# Recognizing the surface of cyanobacterial ClpS

A surface that mixes acidic loops with hydrophobic side chains poses a double problem: a partner must cover the nonpolar groups while compensating the polar ones for the water they lose. The ATP-dependent Clp protease adapter protein ClpS, from Cyanobacteriota, presents such a site, approached here with a 63-residue minibinder. All structures are modeled, and every effect on binding is a prediction rather than a measurement.

Target sequence: MSTAPTVTPERSNQTVRKTYPNYKVIVLNDDFNTFQHVAECLVKYIPGMTGDLAWDLTNQVHYEGQAIVWVGPQEPAELYHQQLRRAGLTMAPLEAA

Starting binder: PISDEEFEFFLRMFEEYFERKRRRARRRGVPADRIERMYRRFKRELERYRREGRALPFSFLPI

Computed backbone of the complex, before any changes:
Amino acid sequence: MSTAPTVTPERSNQTVRKTYPNYKVIVLNDDFNTFQHVAECLVKYIPGMTGDLAWDLTNQVHYEGQAIVWVGPQEPAELYHQQLRRAGLTMAPLEAA
Amino acid sequence: PISDEEFEFFLRMFEEYFERKRRRARRRGVPADRIERMYRRFKRELERYRREGRALPFSFLPI
């Protein structure tokens, strides 16, 4: 599975209204999960997550109130959302991008 | 052991961190005493680490 969200740039120029909506997995700020716990959860559950990126996203949650930690098809997004929520993170409701 | 200058830098960051938490709590309409209890707890930890010649790891703070 791809570790990064992908737009499909190499398609033909034919315009098609078919959509495969991507879903954003969004972590929210809270007053009880530590920076360390959030970053560790991102590395553990989000494919391709590096420690450096996890730390940057965790800081984004602190400074901006939220961060998108994964974008992709619905079924994996639901899985990662559930895993992060079960680890204790505060999650925005899952939304179509 | 950390120097006085290093500690002063961490202290400024620590104070800024809690001011951000206070602002967010005010925007949400949350009574401030919850953030102030967190502040006092972590301030005591910071002072304990200082006596040991260390800085409190920032990663141990809530997001």

Initially, the binder's first helix sets Y17, R20, K21, R24 and R28 against a patch formed by target N29, D30, D31, H62 and Y63. Its C-terminal loop runs past target F35, Q36 and W55 and ends at binder I63. Each round mutates the reference, the best design so far, and mutations carry forward only when the variant replaces it.

## The first helix and the C-terminal loop

In round 1, the predicted effect of F9E on binding is strongly positive, and the variant becomes the reference. Neither side chain keeps contact with the target, and binder R20 stops packing against target H62. The contacts do not explain the gain.

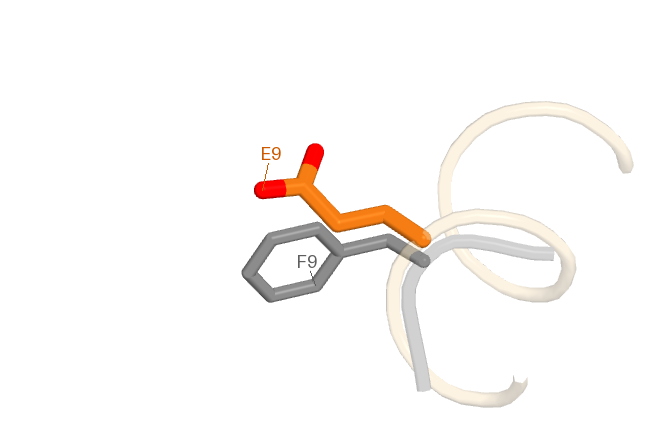
F9E, with the old side chain gray and the new one orange; target residues, blue in other close-ups, are too distant to be drawn. Throughout, dashed lines are the polar contacts of just the one model drawn; the text follows the consensus of the predictions, so the two can differ.

With P62I applied in round 2, binding is expected to be sharply reduced. The proline rests against target D31 and F32, whereas the isoleucine variant cannot be placed reliably. Proline's ring restricts the backbone, which may hold the end of the loop in a shape that fits.

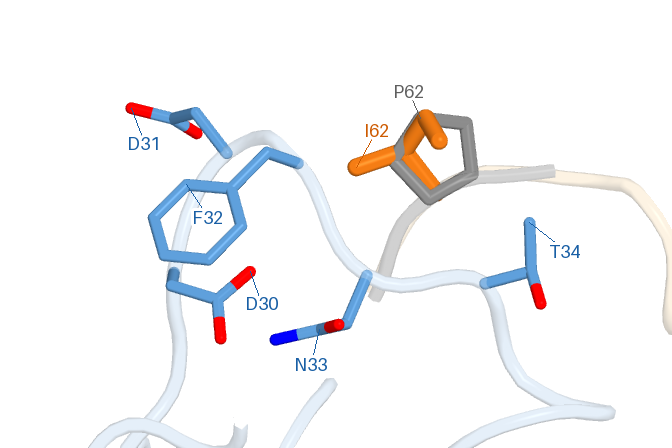
P62I beside target D30, D31, F32, N33 and T34.

The R20P+I35V variant of round 3 is predicted to bind far less avidly than the reference. Proline still lies against target H62 and Y63 but lacks the arginine's hydrogen bonds to them. Valine gives up a faint contact with target D31, while binder F60 gains one with target Q36. Proline probably also disturbs the helix, though the mutations are not separated.

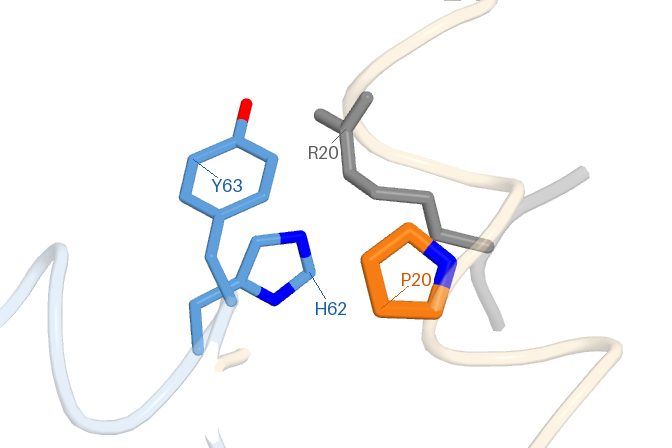
R20P with target H62 and Y63.

In round 4, the computed effect of L56F+S59W on binding is positive, and both mutations enter the reference. Binder position 56 has no lasting target contact before or after. Like the serine, W59 lies against target Q36 and W55, but its backbone now hydrogen-bonds to that of target F35 as well as Q36. Binder F60 also meets target Q36, and binder I63 reaches target V61. The loop appears better seated, through either mutation or both.

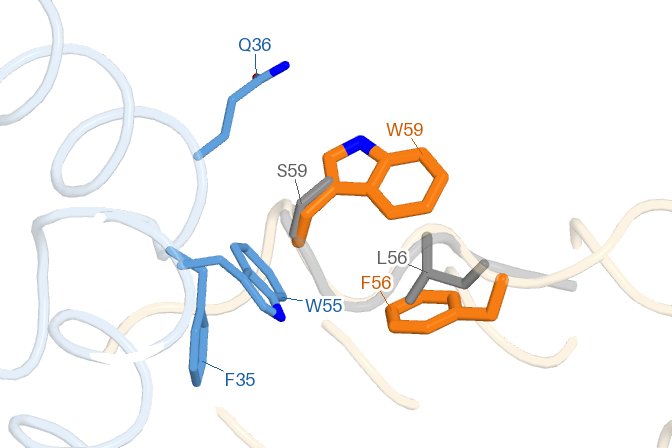
L56F+S59W with target F35, Q36 and W55.

With I63N applied in round 5, predicted binding falls steeply. The isoleucine nestles among target N29, D30, F35, V38 and V61, while its backbone hydrogen-bonds to target N29, N33 and H62. The asparagine variant has no dependable bound arrangement, suggesting that a polar amide suits this partly hydrophobic pocket poorly.

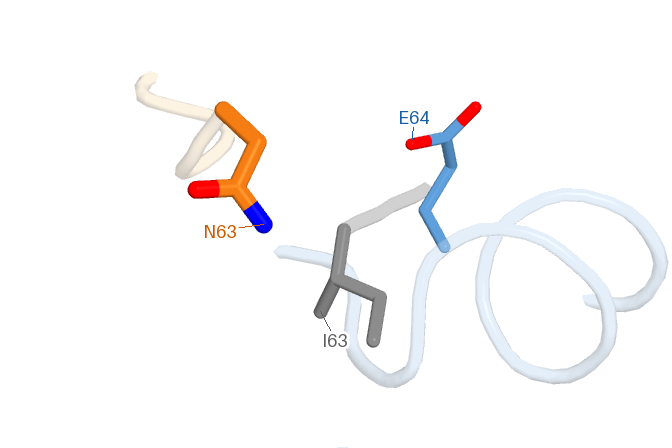
I63N with target E64, the old binder superimposed on the new pose.

## The basic helical face and the terminal residue

The R20V+K21M variant of round 6 is expected to bind much less avidly than the reference. Valine touches target H62 and Y63 without the arginine's hydrogen bonds. Methionine leans on target H62, abandoning the lysine's salt bridge to target D31 and hydrogen bond to the D30 backbone. Binder P62 also loses its packing, and new polar contacts from binder R24 and R28 apparently fail to compensate.

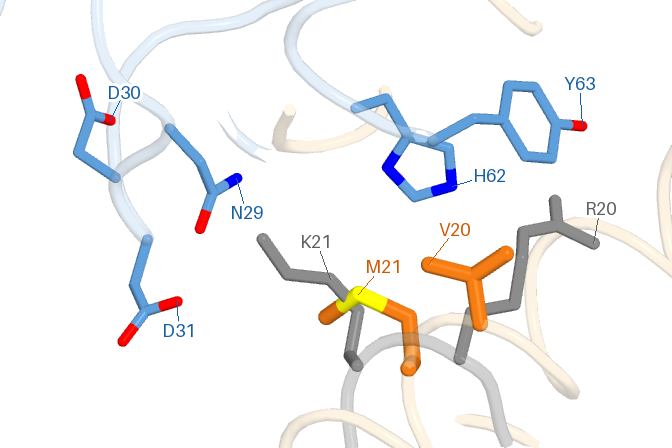
R20V+K21M with target N29, D30, D31, H62 and Y63.

In round 7, the modeled effect of R28Q+I35H on binding is neutral, so the reference stands. Glutamine drops the arginine's marginal contacts with target N29 and D31. Histidine packs against and hydrogen-bonds to that same D31, which the isoleucine only grazes, while binder P62 leaves target F32. Small gains and losses may cancel.

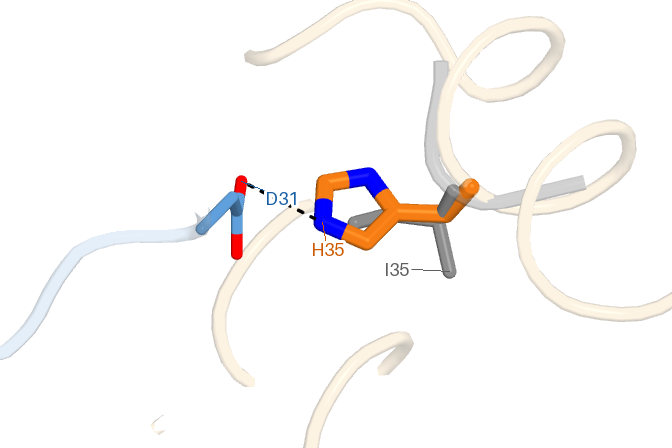
I35H with target D31.

With Y17S+I63T applied in round 8, binding is predicted to be greatly reduced. In the reference, the tyrosine covers target F35 and H62 and the isoleucine occupies the pocket. Both replacements are small and polar, and the variant's placement is uncertain. Lost hydrophobic surface at either position is a plausible cause.

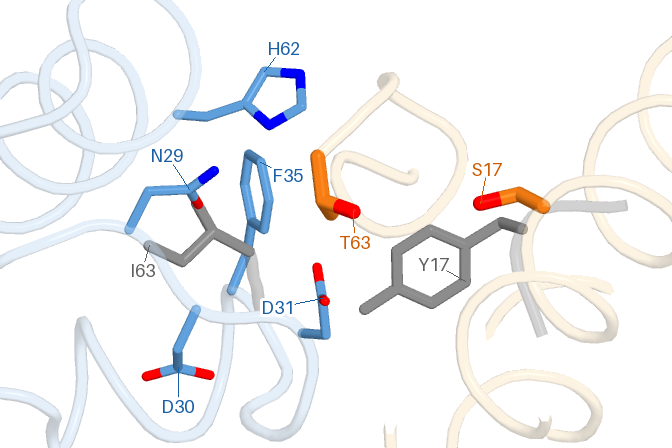
Y17S+I63T with target N29, D30, D31, F35 and H62, the old binder overlaid on the new pose.

The R24E+I63S variant of round 9 is modeled as binding far less avidly than the reference. The arginine lies along target N29 and hydrogen-bonds to the target H62 backbone; the variant yields no trustworthy complex. Glutamate brings negative charge toward an acidic loop and serine offers the pocket little to bury, so either could be responsible.

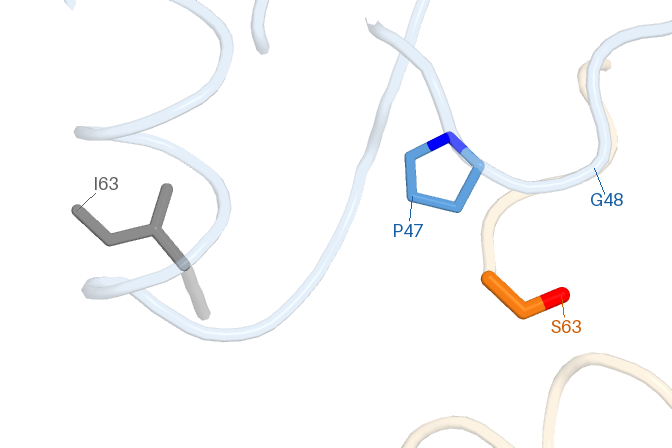
I63S with target P47 and G48, the old binder superimposed on the new pose.

## The rim and the patch around target H62

In round 10, the predicted effect of F10D+F60L on binding is positive, and the pair joins the reference. Binder position 10 makes no sustained target contact in either form. The phenylalanine at 60 rests on target Q36, whereas leucine only brushes target T34 and Q36. These contacts leave the improvement unexplained.

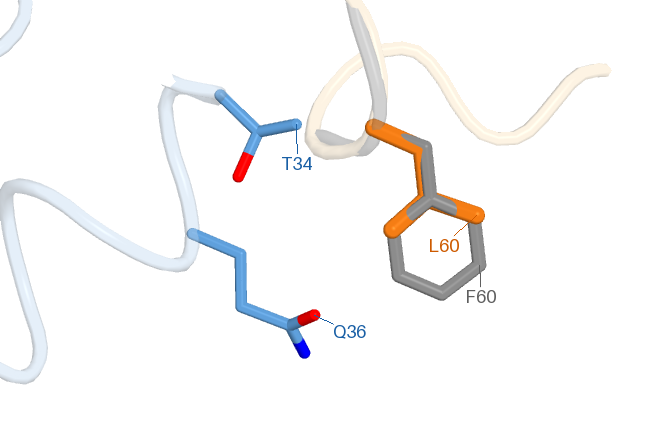
F60L with target T34 and Q36.

With R20W applied in round 11, binding is expected to be reduced. Tryptophan preserves packing against target H62 and Y63, but the hydrogen bond shifts from that histidine's side chain to its backbone, and binder I63 loses target V61. A flexible, charged arginine may fit here better than a rigid indole.

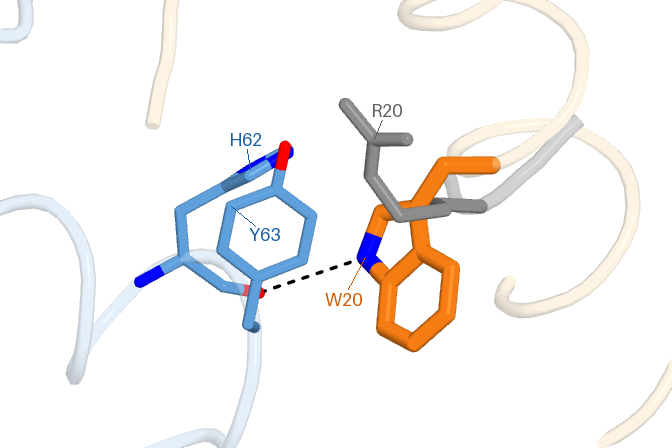
R20W with target H62 and Y63.

The K21Y+R24Q variant of round 12 is predicted to bind much less avidly than the reference. Tyrosine merely skims target D31, without the lysine's salt bridge or hydrogen bond. Glutamine keeps the bond to the target H62 backbone but leaves target N29. Binder Y17 and P62 also lose target F35 and F32, respectively. Removing positive charge beside the acidic loop probably contributes.

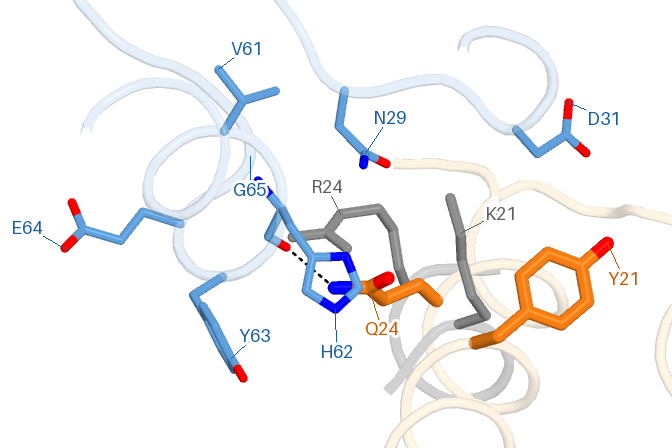
K21Y+R24Q with target residues including N29, D31, H62 and Y63.

In round 13, the computed effect of R20I+L61F on binding is strongly negative. Isoleucine stays against target H62 and Y63, but its side chain cannot hydrogen-bond. Phenylalanine reproduces the leucine's packing and backbone bond with target F35. Elsewhere, binder R34 loses a salt bridge to target D31, and binder I63 loses target V61. The result fits a preference for arginine at 20, although added bulk at 61 may also matter.

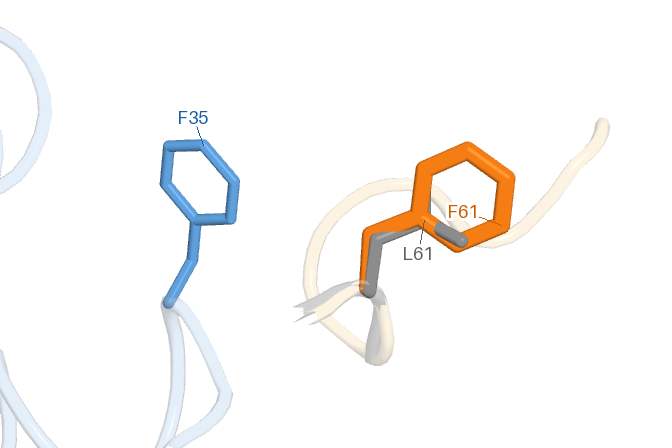
L61F with target F35.

## Along the target's acidic loop

With W59M+L60Y applied in round 14, modeled binding is reduced. Methionine retains the tryptophan's backbone bonds and its packing against target Q36 and W55, and tyrosine engages target Q36 more fully than leucine does. The contacts offer no clear cause, though a flexible chain may replace a flat ring imperfectly at 59.

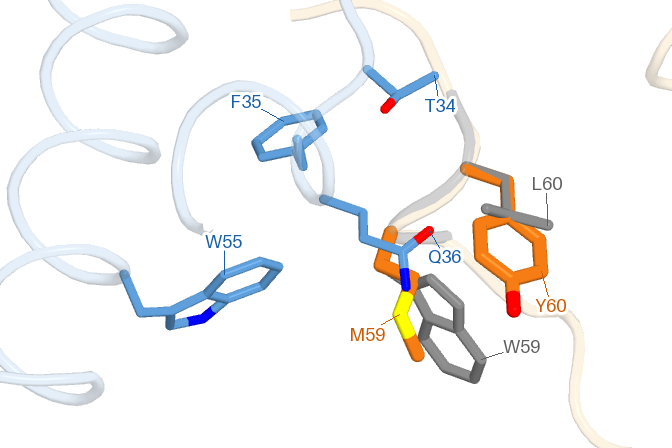
W59M+L60Y with target T34, F35, Q36 and W55.

The L60Y+P62H variant of round 15 is expected to bind far less avidly than the reference. Tyrosine again meets target Q36, and histidine adds target N33 and T34 to the proline's partners. However, binder K21 loses its bond to the target D30 backbone, binder R34 its salt bridge, and binder I63 its contact with target V61. As with P62I, removing proline may alter how the loop sits.

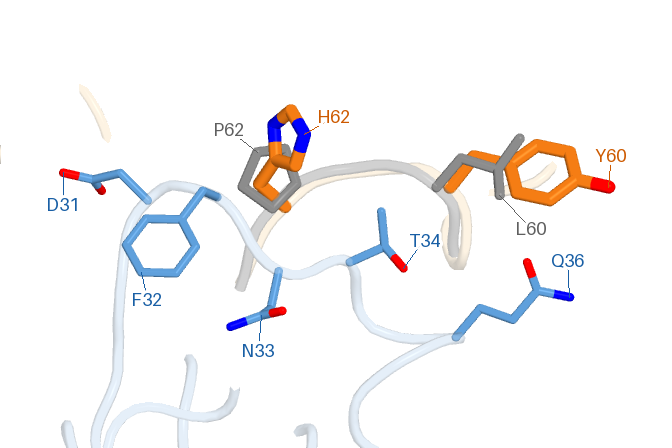
L60Y+P62H with target D31, F32, N33, T34 and Q36.

In round 16, the predicted effect of K21H on binding is strongly negative. The salt bridge to target D31 and hydrogen bond to the target D30 backbone give way to a glancing contact with target H62, although binder R20 gains a bond to target Y63. Histidine is shorter and mostly uncharged, so this single mutation suggests that lysine's reach and charge matter in their own right.

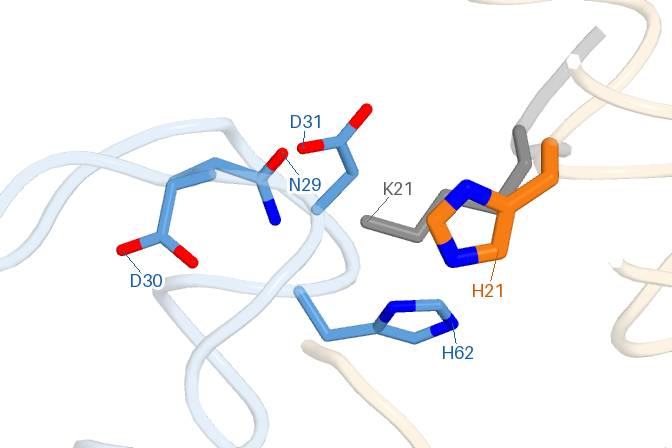
K21H with target N29, D30, D31 and H62.

## The binder's tail

With W59L+L61R applied in round 17, binding is predicted to drop sharply. The original residues hydrogen-bond to the target backbone and together cover target F35, Q36 and W55; the variant finds no convincing position. A charge beside target F35 may be costly, as may the loss of the ring at 59.

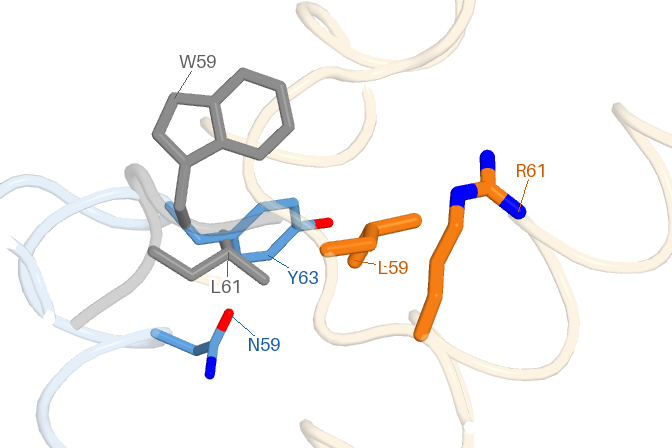
W59L+L61R with target N59 and Y63, the old binder overlaid on the new pose.

The W59H variant of round 18 is expected to bind about as well as the reference, which is retained. Histidine keeps the backbone bonds to target F35 and Q36 and the packing against target Q36 and W55, while binder L60 settles against target Q36. A smaller aromatic ring seems sufficient here.

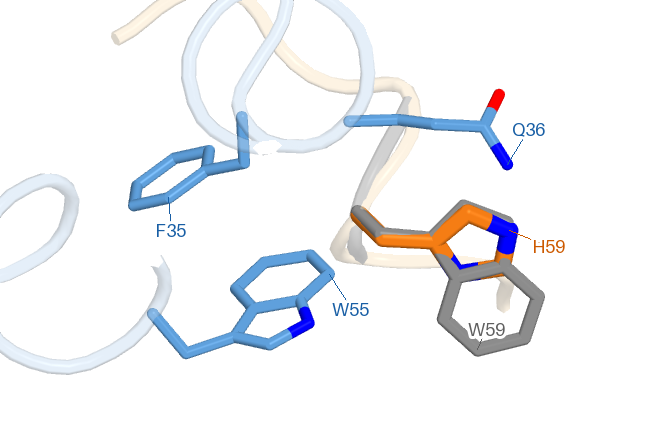
W59H with target F35, Q36 and W55.

In round 19, the modeled effect of I63D on binding is strongly negative. With the isoleucine gone from the pocket, no reliable complex emerges. Aspartate would be costly to bury among target F35, V38 and V61, and nearby target D30 may repel it.

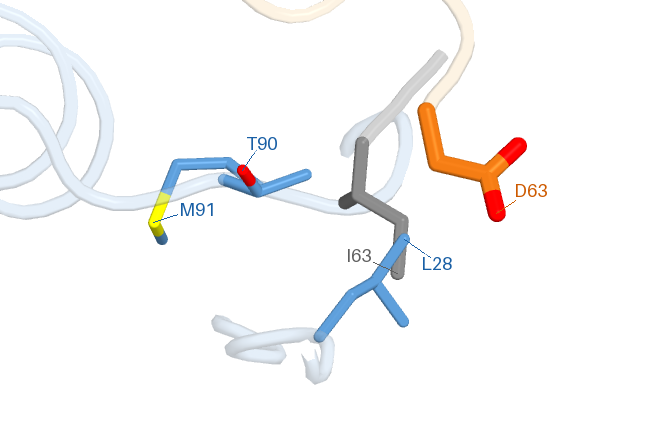
I63D with target L28, T90 and M91, the old binder superimposed on the new pose.

## The interface as a whole

The best design carries F9E+F10D+L56F+S59W+F60L and is predicted to bind far better than the start, with a confidently modeled interface.

Its sequence: PISDEEFEEDLRMFEEYFERKRRRARRRGVPADRIERMYRRFKRELERYRREGRAFPFWLLPI

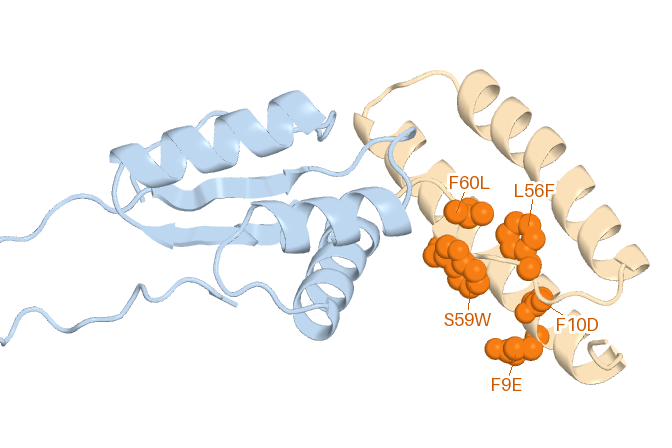
The whole final complex, with the target pale blue, the binder pale orange and side chains that differ from the start as orange spheres.

The predictions favor a C-terminal loop that hydrogen-bonds to the target backbone and ends in a hydrophobic side chain. Binder I63 fills the pocket by target F35, V38 and V61, and every variant with a polar or charged residue there fares far worse. Before it, the preferred binder residues are proline at 62 and an aromatic ring, tryptophan or histidine, at 59. Leucine is retained at 60 and 61, though neither position is tested alone.

On the helices, the predictions favor long, basic side chains: K21 for target D30 and D31, and R20 for target H62 and Y63. Binder Y17, R24 and R34 support this face, with their individual contributions unresolved. Away from the contacts, glutamate is preferred to phenylalanine at binder position 9. The changes to avoid are those that put a polar side chain in the terminal pocket, replace the proline before it, or remove the basic side chains at binder positions 20 and 21.